The target is a competence protein from Gracilibacillus, or possibly one domain of it: MTTIYRITDKTLAILPKRDVHVRTEIIEMEQEIDHTSAPFQIIKENCIHYGANYEGRKKSVQHHLDFHQKTPIPMAVSKGLYAIPTESPHNYDCSWLFFHGIKDTFLQPDGLPAVRLINERILNIDISLYTLQTQYDRAGMCKVVFEQLDE

The starting design is a 68-residue minibinder: MEEEIEELLRGMTAEELAEWMAREGIEEPNAIILLRALFKLGYSPKAVEDILNKAKFLASREYARQRQ

The predicted pose of the binder on its target:
Amino acid sequence: MTTIYRITDKTLAILPKRDVHVRTEIIEMEQEIDHTSAPFQIIKENCIHYGANYEGRKKSVQHHLDFHQKTPIPMAVSKGLYAIPTESPHNYDCSWLFFHGIKDTFLQPDGLPAVRLINERILNIDISLYTLQTQYDRAGMCKVVFEQLDE
Amino acid sequence: MEEEIEELLRGMTAEELAEWMAREGIEEPNAIILLRALFKLGYSPKAVEDILNKAKFLASREYARQRQ
């Protein structure tokens, strides 16, 4: 029996875990859920659920905005769901953030880059602050463009 | 051409852009080309969103006036 996690507007982040049985920690607005599927598998399954596979969505963003690496994914435009990879989706350490779920990005006192989610949880993401901000801005650009296409 | 659009837009303020877009009645596919040009010129997603909303407001106001 396959357990499927459905990404919704309550979903803030999908993080990889280094555990034999639990591959993913899902952070929602009010709870945290462990899941056996890898983060990218969850992303791909939800892309199909919302009407088109991951590759088709990636190609659409590449076509309109020329974001070829670490491409943000418009998963469900009508629901405001834009998925943001922190690295290559094929990288074991890739996390997925959701545009609506990010409050800000900053350097912690120890110099480590971090994301603050709208539920106030702070995530340490092992990529530069510049890259975090770039990915956030790219997702914002996807939002503007794909909302215009939906009109 | 997209480069020609970028040059035209480079000389405008955000207010001038909104007024221009309202006058020209920019629709797809030209709207997407315009959005890309604004991003290349350095406008943030929020700024582009604000410009678009203002242009739509101005266009709808002019359209309603013409129907009176």
């Amino acid at each position: 029996m396959t357990t499927i996690y459905r990404i919704t507007d309550k979903t803030l982040a999908i993080l990889p875990k280094r555990d034999v049985h639990v591959r993913t920690e899902i952070i929602e607005m009010e709870q945290e859920i462990d899941h056996t599927s890898a983060p990218f598998q969850i992303i791909k399954e939800n892309c199909i659920h919302y009407g088109a596979n991951y590759e088709g969505r990636k190609k659409s963003v590449q076509h309109h905005l020329d974001f070829h690496q670490k491409t943000p994914i418009p998963m469900a435009v009508s629901k405001g769901l834009y998925a943001i990879p922190t690295e290559s989706p094929h990288n074991y350490d890739c996390s997925w953030l959701f545009f609506h779920g990010i409050k800000d990005t900053f350097l912690q006192p120890d110099g480590l880059p971090a994301v603050r989610l709208i539920n106030e949880r702070i995530l340490n993401i092992d990529i530069s602050l510049y890259t975090l901000q770039t990915q956030y801005d790219r997702a914002g650009m996807c939002k503007v463009v794909f909302e215009q296409l939906d009109e | 051409m997209e480069e020609e659009i970028e040059e035209l837009l480079r000389g405008m303020t955000a207010e001038e852009l909104a007024e221009w877009m309202a006058r020209e009645g920019i629709e797809e596919p030209n709207a997407i080309i315009l959005l890309r040009a604004l991003f290349k010129l350095g406008y943030s997603p929020k700024a582009v969103e604000d410009i678009l909303n203002k242009a739509k407001f101005l266009a709808s106001r002019e359209y309603a006036r013409q129907r009176q």

The site on the target is mostly helical. One stretch presents nonpolar Met141, Val144, Val145 and Leu149 among polar Asp137, Lys143, Glu147 and Gln148. His64, Leu65 and the loop residues Asp66 and Phe67 form another part. The binder approaches with helix 3, the loop before it and helix 4.

All structures and binding effects described here are computed, not measured. Each variant mutates the template, meaning the best binder so far, and is compared with it.

## Variant 1

E28L+R36N leaves predicted binding essentially unchanged. In the binder's loop, Leu28 gives up the glutamate's hydrogen bond to the backbone of target Leu149 but lies against that residue and Gln148. On helix 3, Asn36 preserves the arginine's hydrogen bond to the backbone of target His64, so that bond does not require a charged side chain. The starting design remains the template.

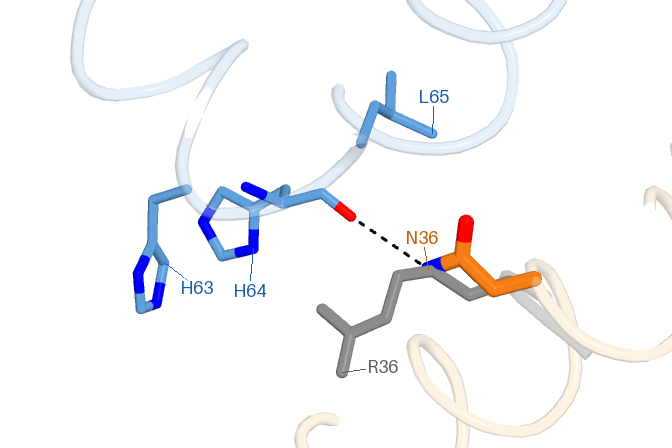
R36N near target His63, His64 and Leu65, with the old side chain in gray, the new one in orange and target residues in blue. The close-ups each come from a single predicted structure, whose polar contacts are dashed; some don't hold up in repeat predictions, and the text doesn't count them.

## Variant 2

F39M+P45D is strongly disfavored by the calculation, which finds no reliable placement for the binder. In the template, Phe39 on helix 3 covers target Leu65, Met141 and Val144, while Pro45 on helix 4 rests on target Asp137, Gly140 and Met141. Losing the aromatic ring and bringing a carboxylate toward the target's Asp137 could both be costly.

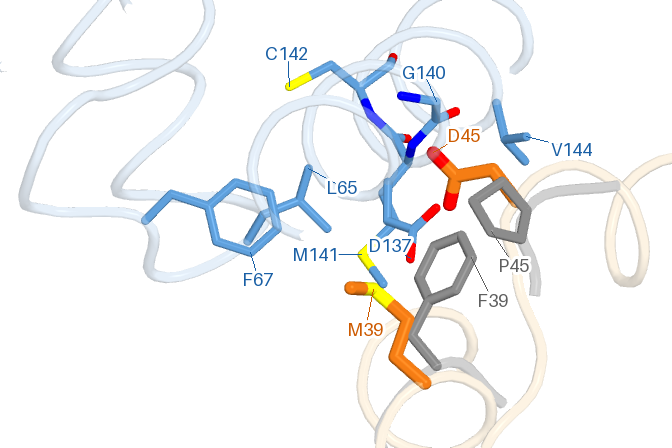
P45D and F39M laid onto the template's pose, near target Leu65, Phe67, Asp137 and Met141.

## Variant 3

With E24Q+R36K+P45Y, predicted affinity is much higher. Tyr45 keeps the proline's contacts, extends to target Phe99 and Tyr136, and hydrogen-bonds to target Asp137 through backbone. Target Gly140 has no side chain, which plausibly leaves room for the ring.

Lys36 exchanges the bond to target His64 for a salt bridge with target Asp66 and contact with Leu65. Position 24, on helix 2, has no lasting contact before or after. The new contacts at 36 and 45 probably explain the gain, and this variant becomes the template.

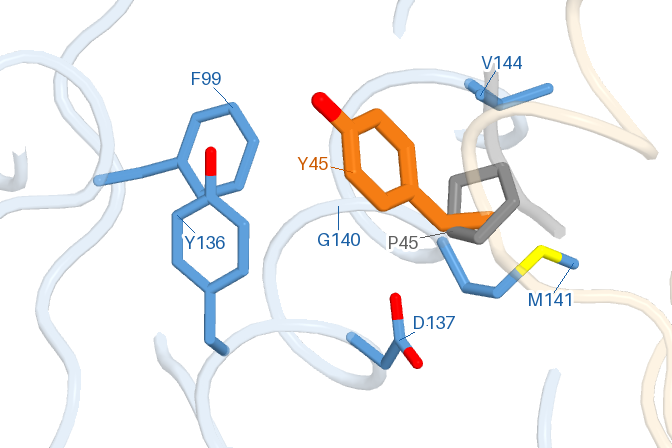
P45Y among target Phe99, Tyr136, Asp137, Gly140 and Met141.

## Variant 4

Y45P+E49D is expected to be a far weaker binder, and its position on the target is uncertain. Proline cannot span the surface that Tyr45 covers. On helix 4, the template's Glu49 forms a salt bridge with target Lys143 and leans on Val144, and the shorter aspartate may reach neither.

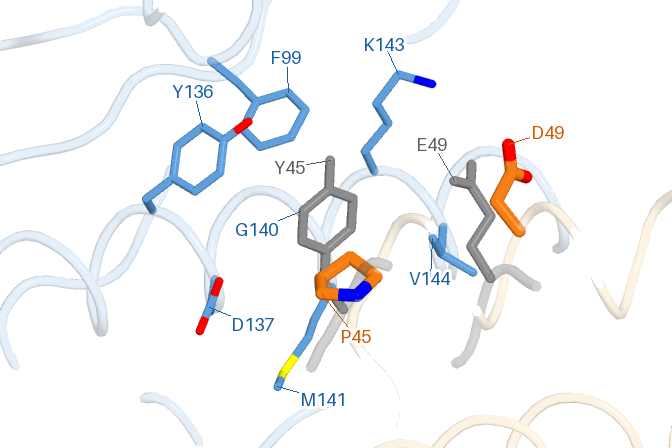
Y45P and E49D near target Phe99, Tyr136, Lys143 and Val144.

## Variant 5

Predicted binding is sharply reduced by L17I+E28N+E49Q, again without a dependable complex. Gln49 retains the glutamate's length but lacks the charge that pairs with target Lys143. That is one possible cause, although the variant also replaces Glu28, which touches target Leu149, and Leu17, which lies outside the interface on helix 2.

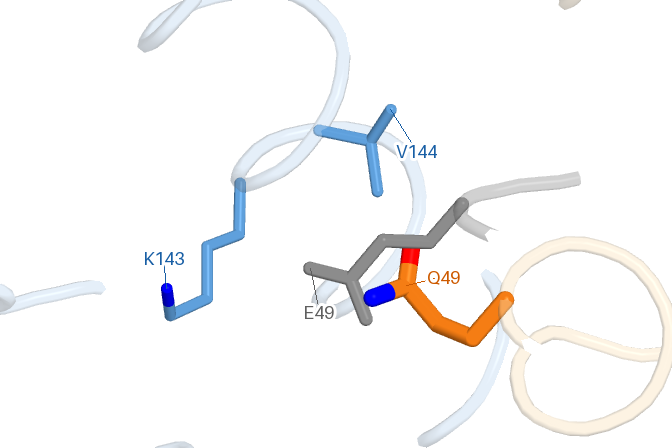
E49Q beside target Lys143 and Val144.

## Variant 6

The calculation heavily disfavors K36R+Y45P. Both mutations restore starting residues, and their old contacts return. Arg36 bonds to the backbone of target His64 instead of pairing with Asp66, and Pro45 falls short of target Phe99 and Tyr136. Since Gln24 is still present, the earlier gain appears to depend on Lys36, Tyr45 or both.

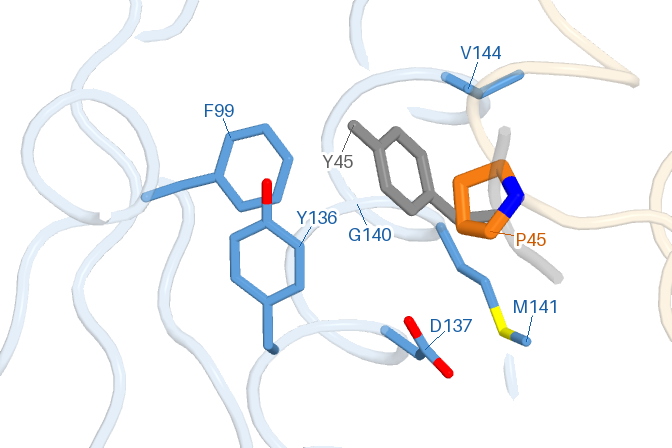
Y45P against target Phe99, Tyr136, Asp137 and Met141.

## Variant 7

W20Y+E28N improves predicted binding. Where Glu28 only touched target Leu149, Asn28 hydrogen-bonds to both the backbone and side chain of target Gln148. Amides make good partners because each can donate and accept hydrogen bonds. Binder Leu35 also regains contact with target Val144 and Gln148.

Position 20, on helix 2, stays off the interface, though an indirect contribution is possible. Both mutations enter the template. Asn28 was also present in variant 5, which suggests that the trouble there came from L17I or E49Q.

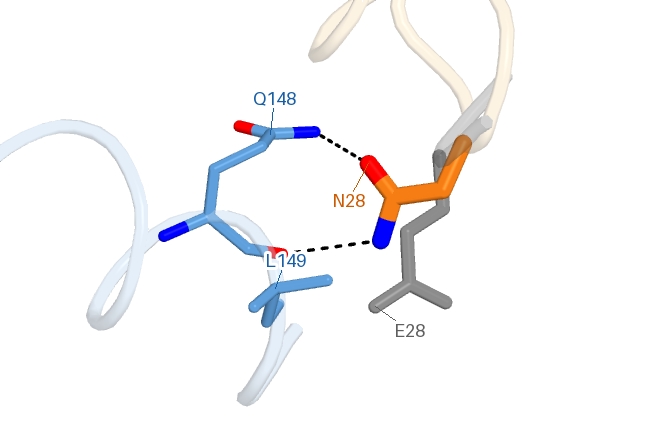
E28N next to target Gln148 and Leu149.

## Variant 8

For N28M+L35F+Y45F, predicted affinity is much lower, and no trustworthy binding mode emerges. Methionine cannot reproduce Asn28's side-chain hydrogen bonding to target Gln148. Phe35 adds bulk where leucine meets target Val144, and Phe45 lacks the tyrosine's hydroxyl. Their separate effects cannot be told apart.

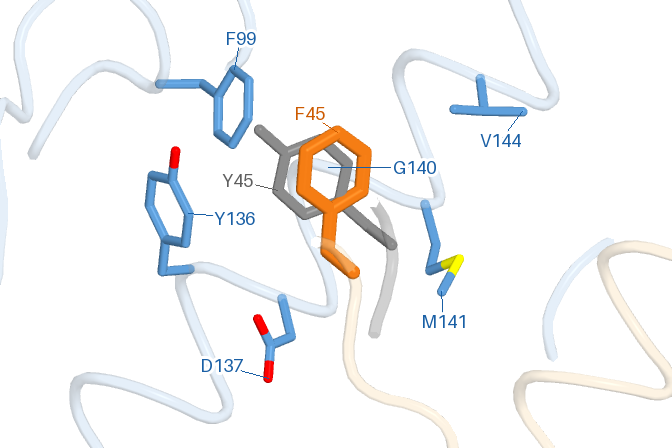
Y45F near target Phe99, Tyr136, Asp137 and Met141.

## Variant 9

A31S+K36R+F39M is strongly disfavored, and the calculation cannot place it with confidence. On helix 3, serine adds polarity where Ala31 touches target Gln148. Arginine replaces the lysine paired with target Asp66, having bonded to His64 instead in earlier models. Flexible methionine may be a poor substitute for Phe39's flat ring, which now lies among target Phe67, Asp137, Arg138 and Met141.

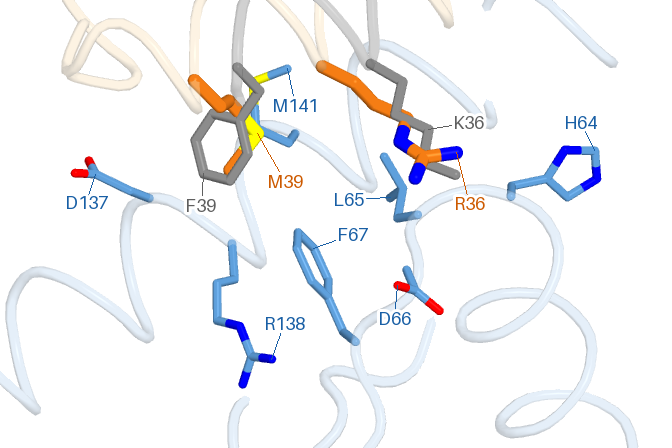
F39M and K36R near target Asp66, Phe67, Arg138 and Met141.

## Variant 10

L35A+Y45A+V48I is expected to be a weaker binder. Ala35 only grazes target Met141 and Val144, where leucine rested on Val144 and Gln148. Ala45 stays against target Asp137, Gly140 and Met141 but loses Phe99 and Tyr136. On helix 4, Ile48 meets target Met141 as valine did. Reduced coverage by the alanines is the likeliest explanation.

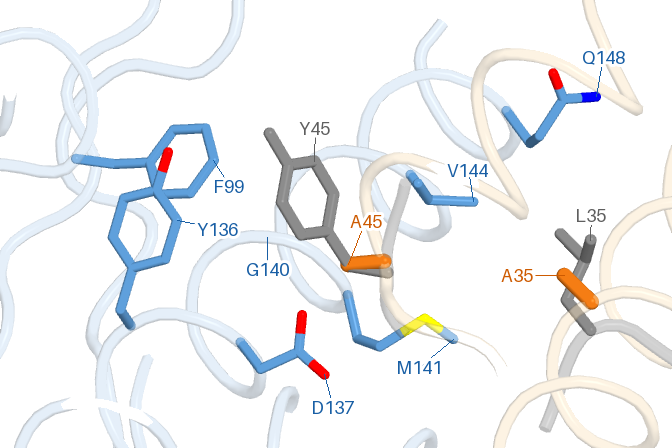
Y45A and L35A near target Phe99, Tyr136, Met141, Val144 and Gln148.

## Variant 11

N28L+K40N+E49K lowers predicted affinity. Leu28 trades the hydrogen bonds with target Gln148 for contact with Leu149, and Asn40 loses the lysine's faint contact with target Asp66. Lys49 still reaches target Val144, but the salt bridge to Lys143 is gone. Removing the binder's negative charge from beside target Glu147 evidently does not offset these losses.

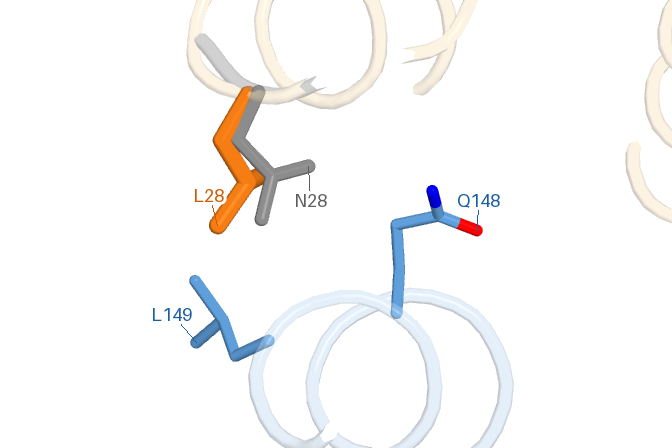
N28L beside target Gln148 and Leu149.

## Variant 12

Under E2R+F39H+V48K, predicted binding falls steeply. Arg2, on helix 1, removes a like-charge encounter with target Asp66 but gains no steady partner. The smaller, more polar His39 keeps target Phe67 and Met141 while losing Asp137 and Arg138. Lys48 puts a charge where valine met target Met141, and binder Tyr45 loses touch with that methionine. This nonpolar patch probably tolerates such polarity poorly.

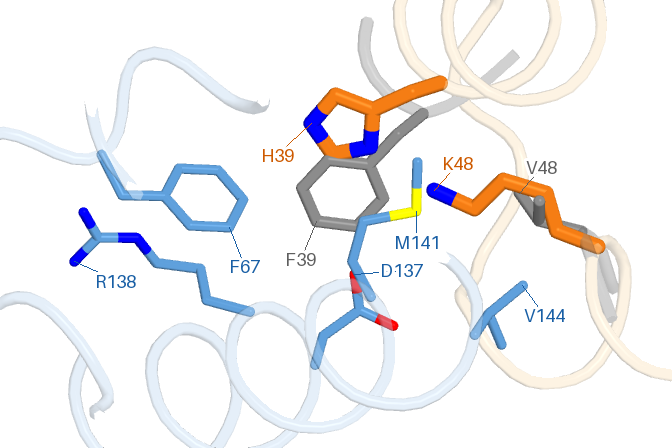
F39H and V48K around target Phe67, Asp137, Arg138 and Met141.

## Variant 13

The calculation disfavors N28P+A31L+L52H. Pro28 merely brushes target Gln148, losing the asparagine's hydrogen bonds, and the backbone bond from binder Ile26 to Gln148 also disappears. Leu31 touches that same glutamine as alanine did, and His52 on helix 4 meets it more fully than leucine. Proline's rigidity may unsettle the binder's loop.

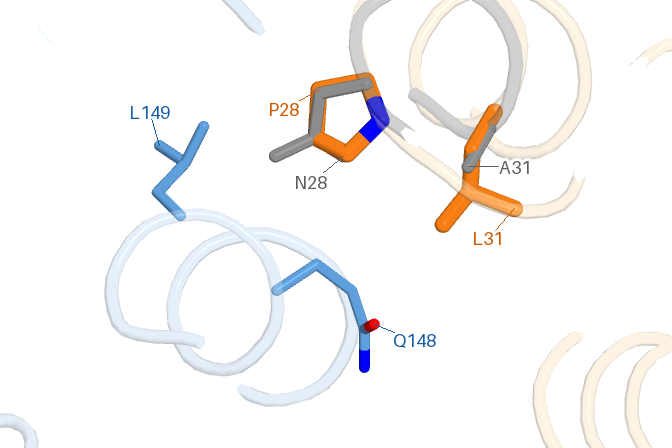
N28P and A31L near target Gln148 and Leu149.

## Variant 14

Predicted affinity is far lower for P29S+Y45P+A64L. Binder positions 29 and 64 have no persistent target contacts in either form. Pro45 again loses target Phe99 and Tyr136, and binder Asn28 loses its bonds to target Gln148. With Lys36 retained this time, the result points more directly to the value of Tyr45.

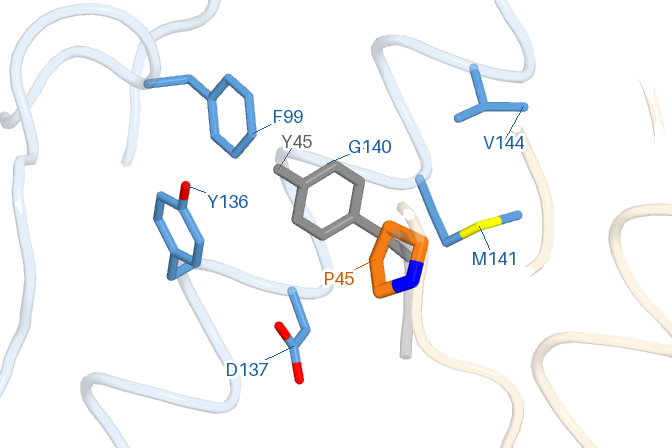
Y45P near target Phe99, Tyr136, Gly140 and Met141.

## Variant 15

A31L+F39Y+S60A is expected to be a stronger binder. Tyr39 keeps an aromatic ring against target Phe67, Asp137 and Met141, though it loses Arg138. Leu31 offers target Gln148 a larger nonpolar surface than alanine, and position 60 remains outside the interface.

Binder Lys36 gains closer contact with target Asp66, yet Asn28 loses its hydrogen bonds to target Gln148, so the contacts do not clearly explain the improvement. All three mutations are carried into the template.

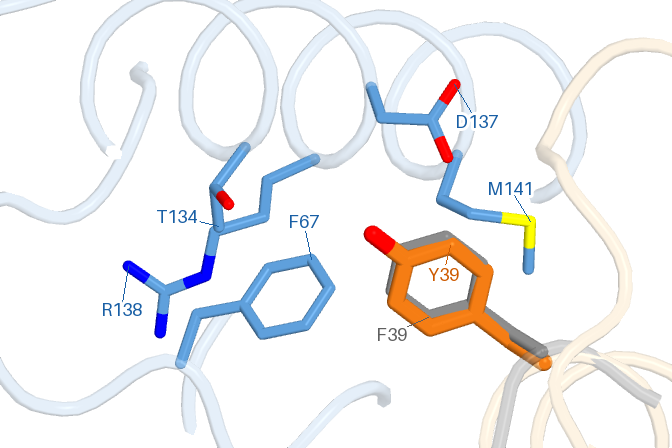
F39Y among target Phe67, Thr134, Asp137, Arg138 and Met141.

## Variant 16

E27T+L41I makes no appreciable difference to predicted binding. Neither position 27 in the binder's loop nor position 41 on helix 3 holds a steady contact with the target, before or after. The template stays as it is.

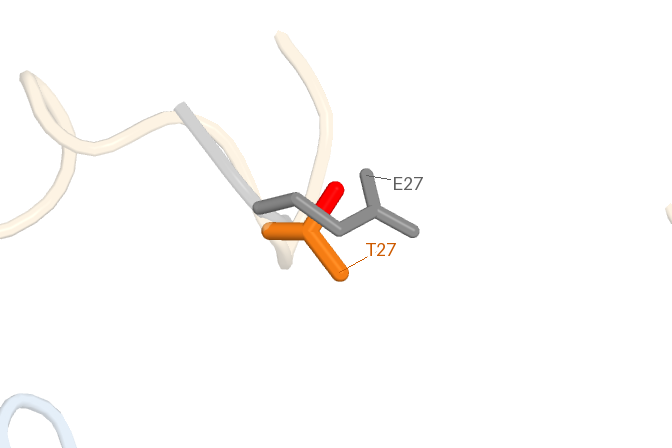
E27T, with no target residue close enough to be drawn.

## Variant 17

With I26Y+L35F+Y39E, predicted binding is greatly reduced and the binder has no well-defined placement. Glu39 replaces an aromatic ring with a negative charge near target Asp137 and Met141, a likely mismatch. Phe35 may crowd target Val145, which leucine now touches. Tyr26 could disturb the loop where Ile26's backbone bonds to target Gln148.

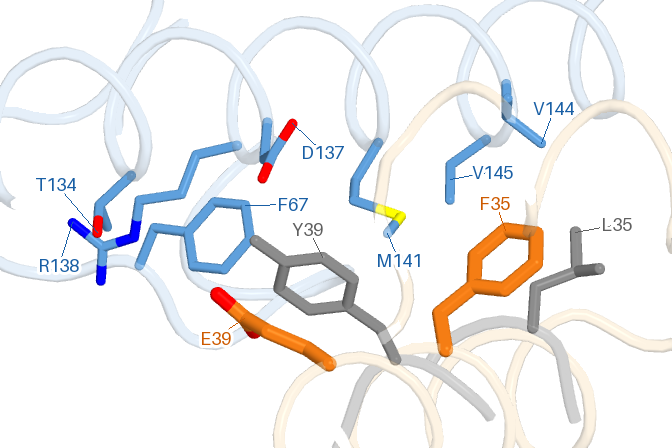
Y39E and L35F near target Phe67, Asp137, Met141 and Val145.

## Variant 18

L35M+E49Y+L52H is expected to be a much weaker binder. Tyr49 keeps the contact with target Val144 but cannot form the salt bridge to Lys143. Met35 shifts from target Val145 to Val144 and Gln148, while His52 only skims Gln148. Binder Lys56 also loses a hydrogen bond to that glutamine. The missing salt bridge is a plausible contributor, since every replacement of Glu49 has accompanied lower predicted affinity.

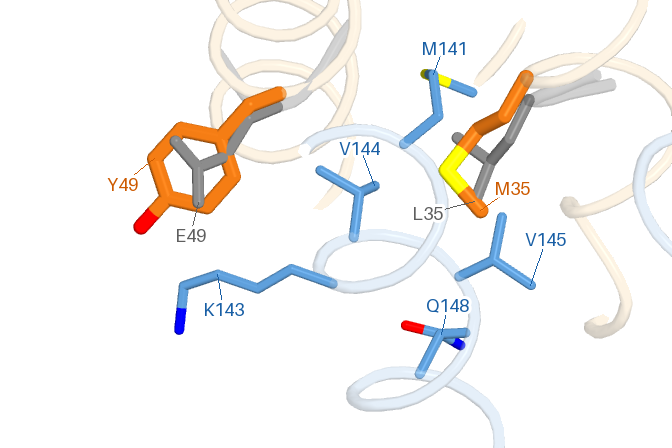
L35M and E49Y near target Lys143, Val144, Val145 and Gln148.

## Variant 19

The calculation strongly disfavors L35Y+Y39W+Y45M and gives no credible arrangement of the complex. Tyr35 and Trp39 enlarge side chains that already meet target Val145 and Met141, respectively, and may overfill the space. Met45 removes the ring that reaches target Phe99.

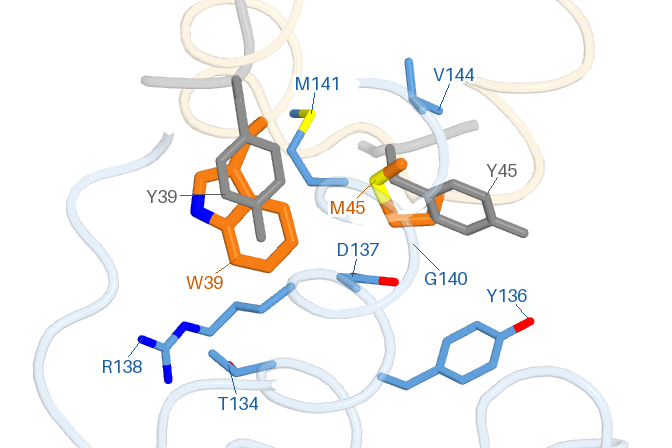
Y45M and Y39W near target Tyr136, Asp137, Arg138 and Met141.

## The resulting design

The best design is variant 15, which adds W20Y+E24Q+E28N+A31L+R36K+F39Y+P45Y+S60A to the starting sequence. Its interface is confidently modelled, and its predicted affinity is much higher than that of the starting design.

Its sequence is: MEEEIEELLRGMTAEELAEYMARQGIENPNLIILLKALYKLGYSYKAVEDILNKAKFLAAREYARQRQ

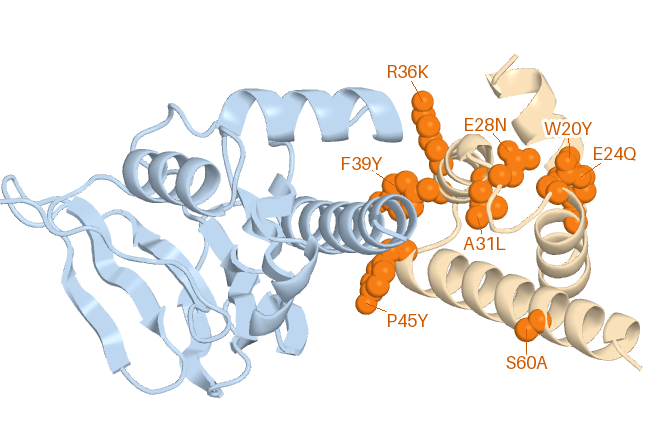
The final complex, with the target in pale blue, the binder in pale orange and side chains that differ from the start as orange spheres.

## What the target wants

The predictions favor an aromatic core around target Met141. Binder Tyr45 lies over target Gly140 and reaches Phe99, while tyrosine or phenylalanine at 39 spans target Phe67 and Met141. Aliphatic residues complete the surface: binder Val48 against target Met141, and binder Leu31, Ile32 and Leu35 along target Val145, Gln148 and Leu149.

Around this core, the predictions favor complementary charges, with binder Lys36, Glu49 and Lys56 paired with target Asp66, Lys143 and Glu151, respectively. The binder's loop bonds to target Gln148 through the backbone of Ile26. Asn28 can also bond there, although the final model does without that interaction.

The calculations argue against proline or alanine at 45, charges at 39, 45 or 48, aromatic bulk at 35, and any loss of Glu49. Because these mutations were all made in combination with others, each preference is an inference from recurring outcomes and modelled contacts.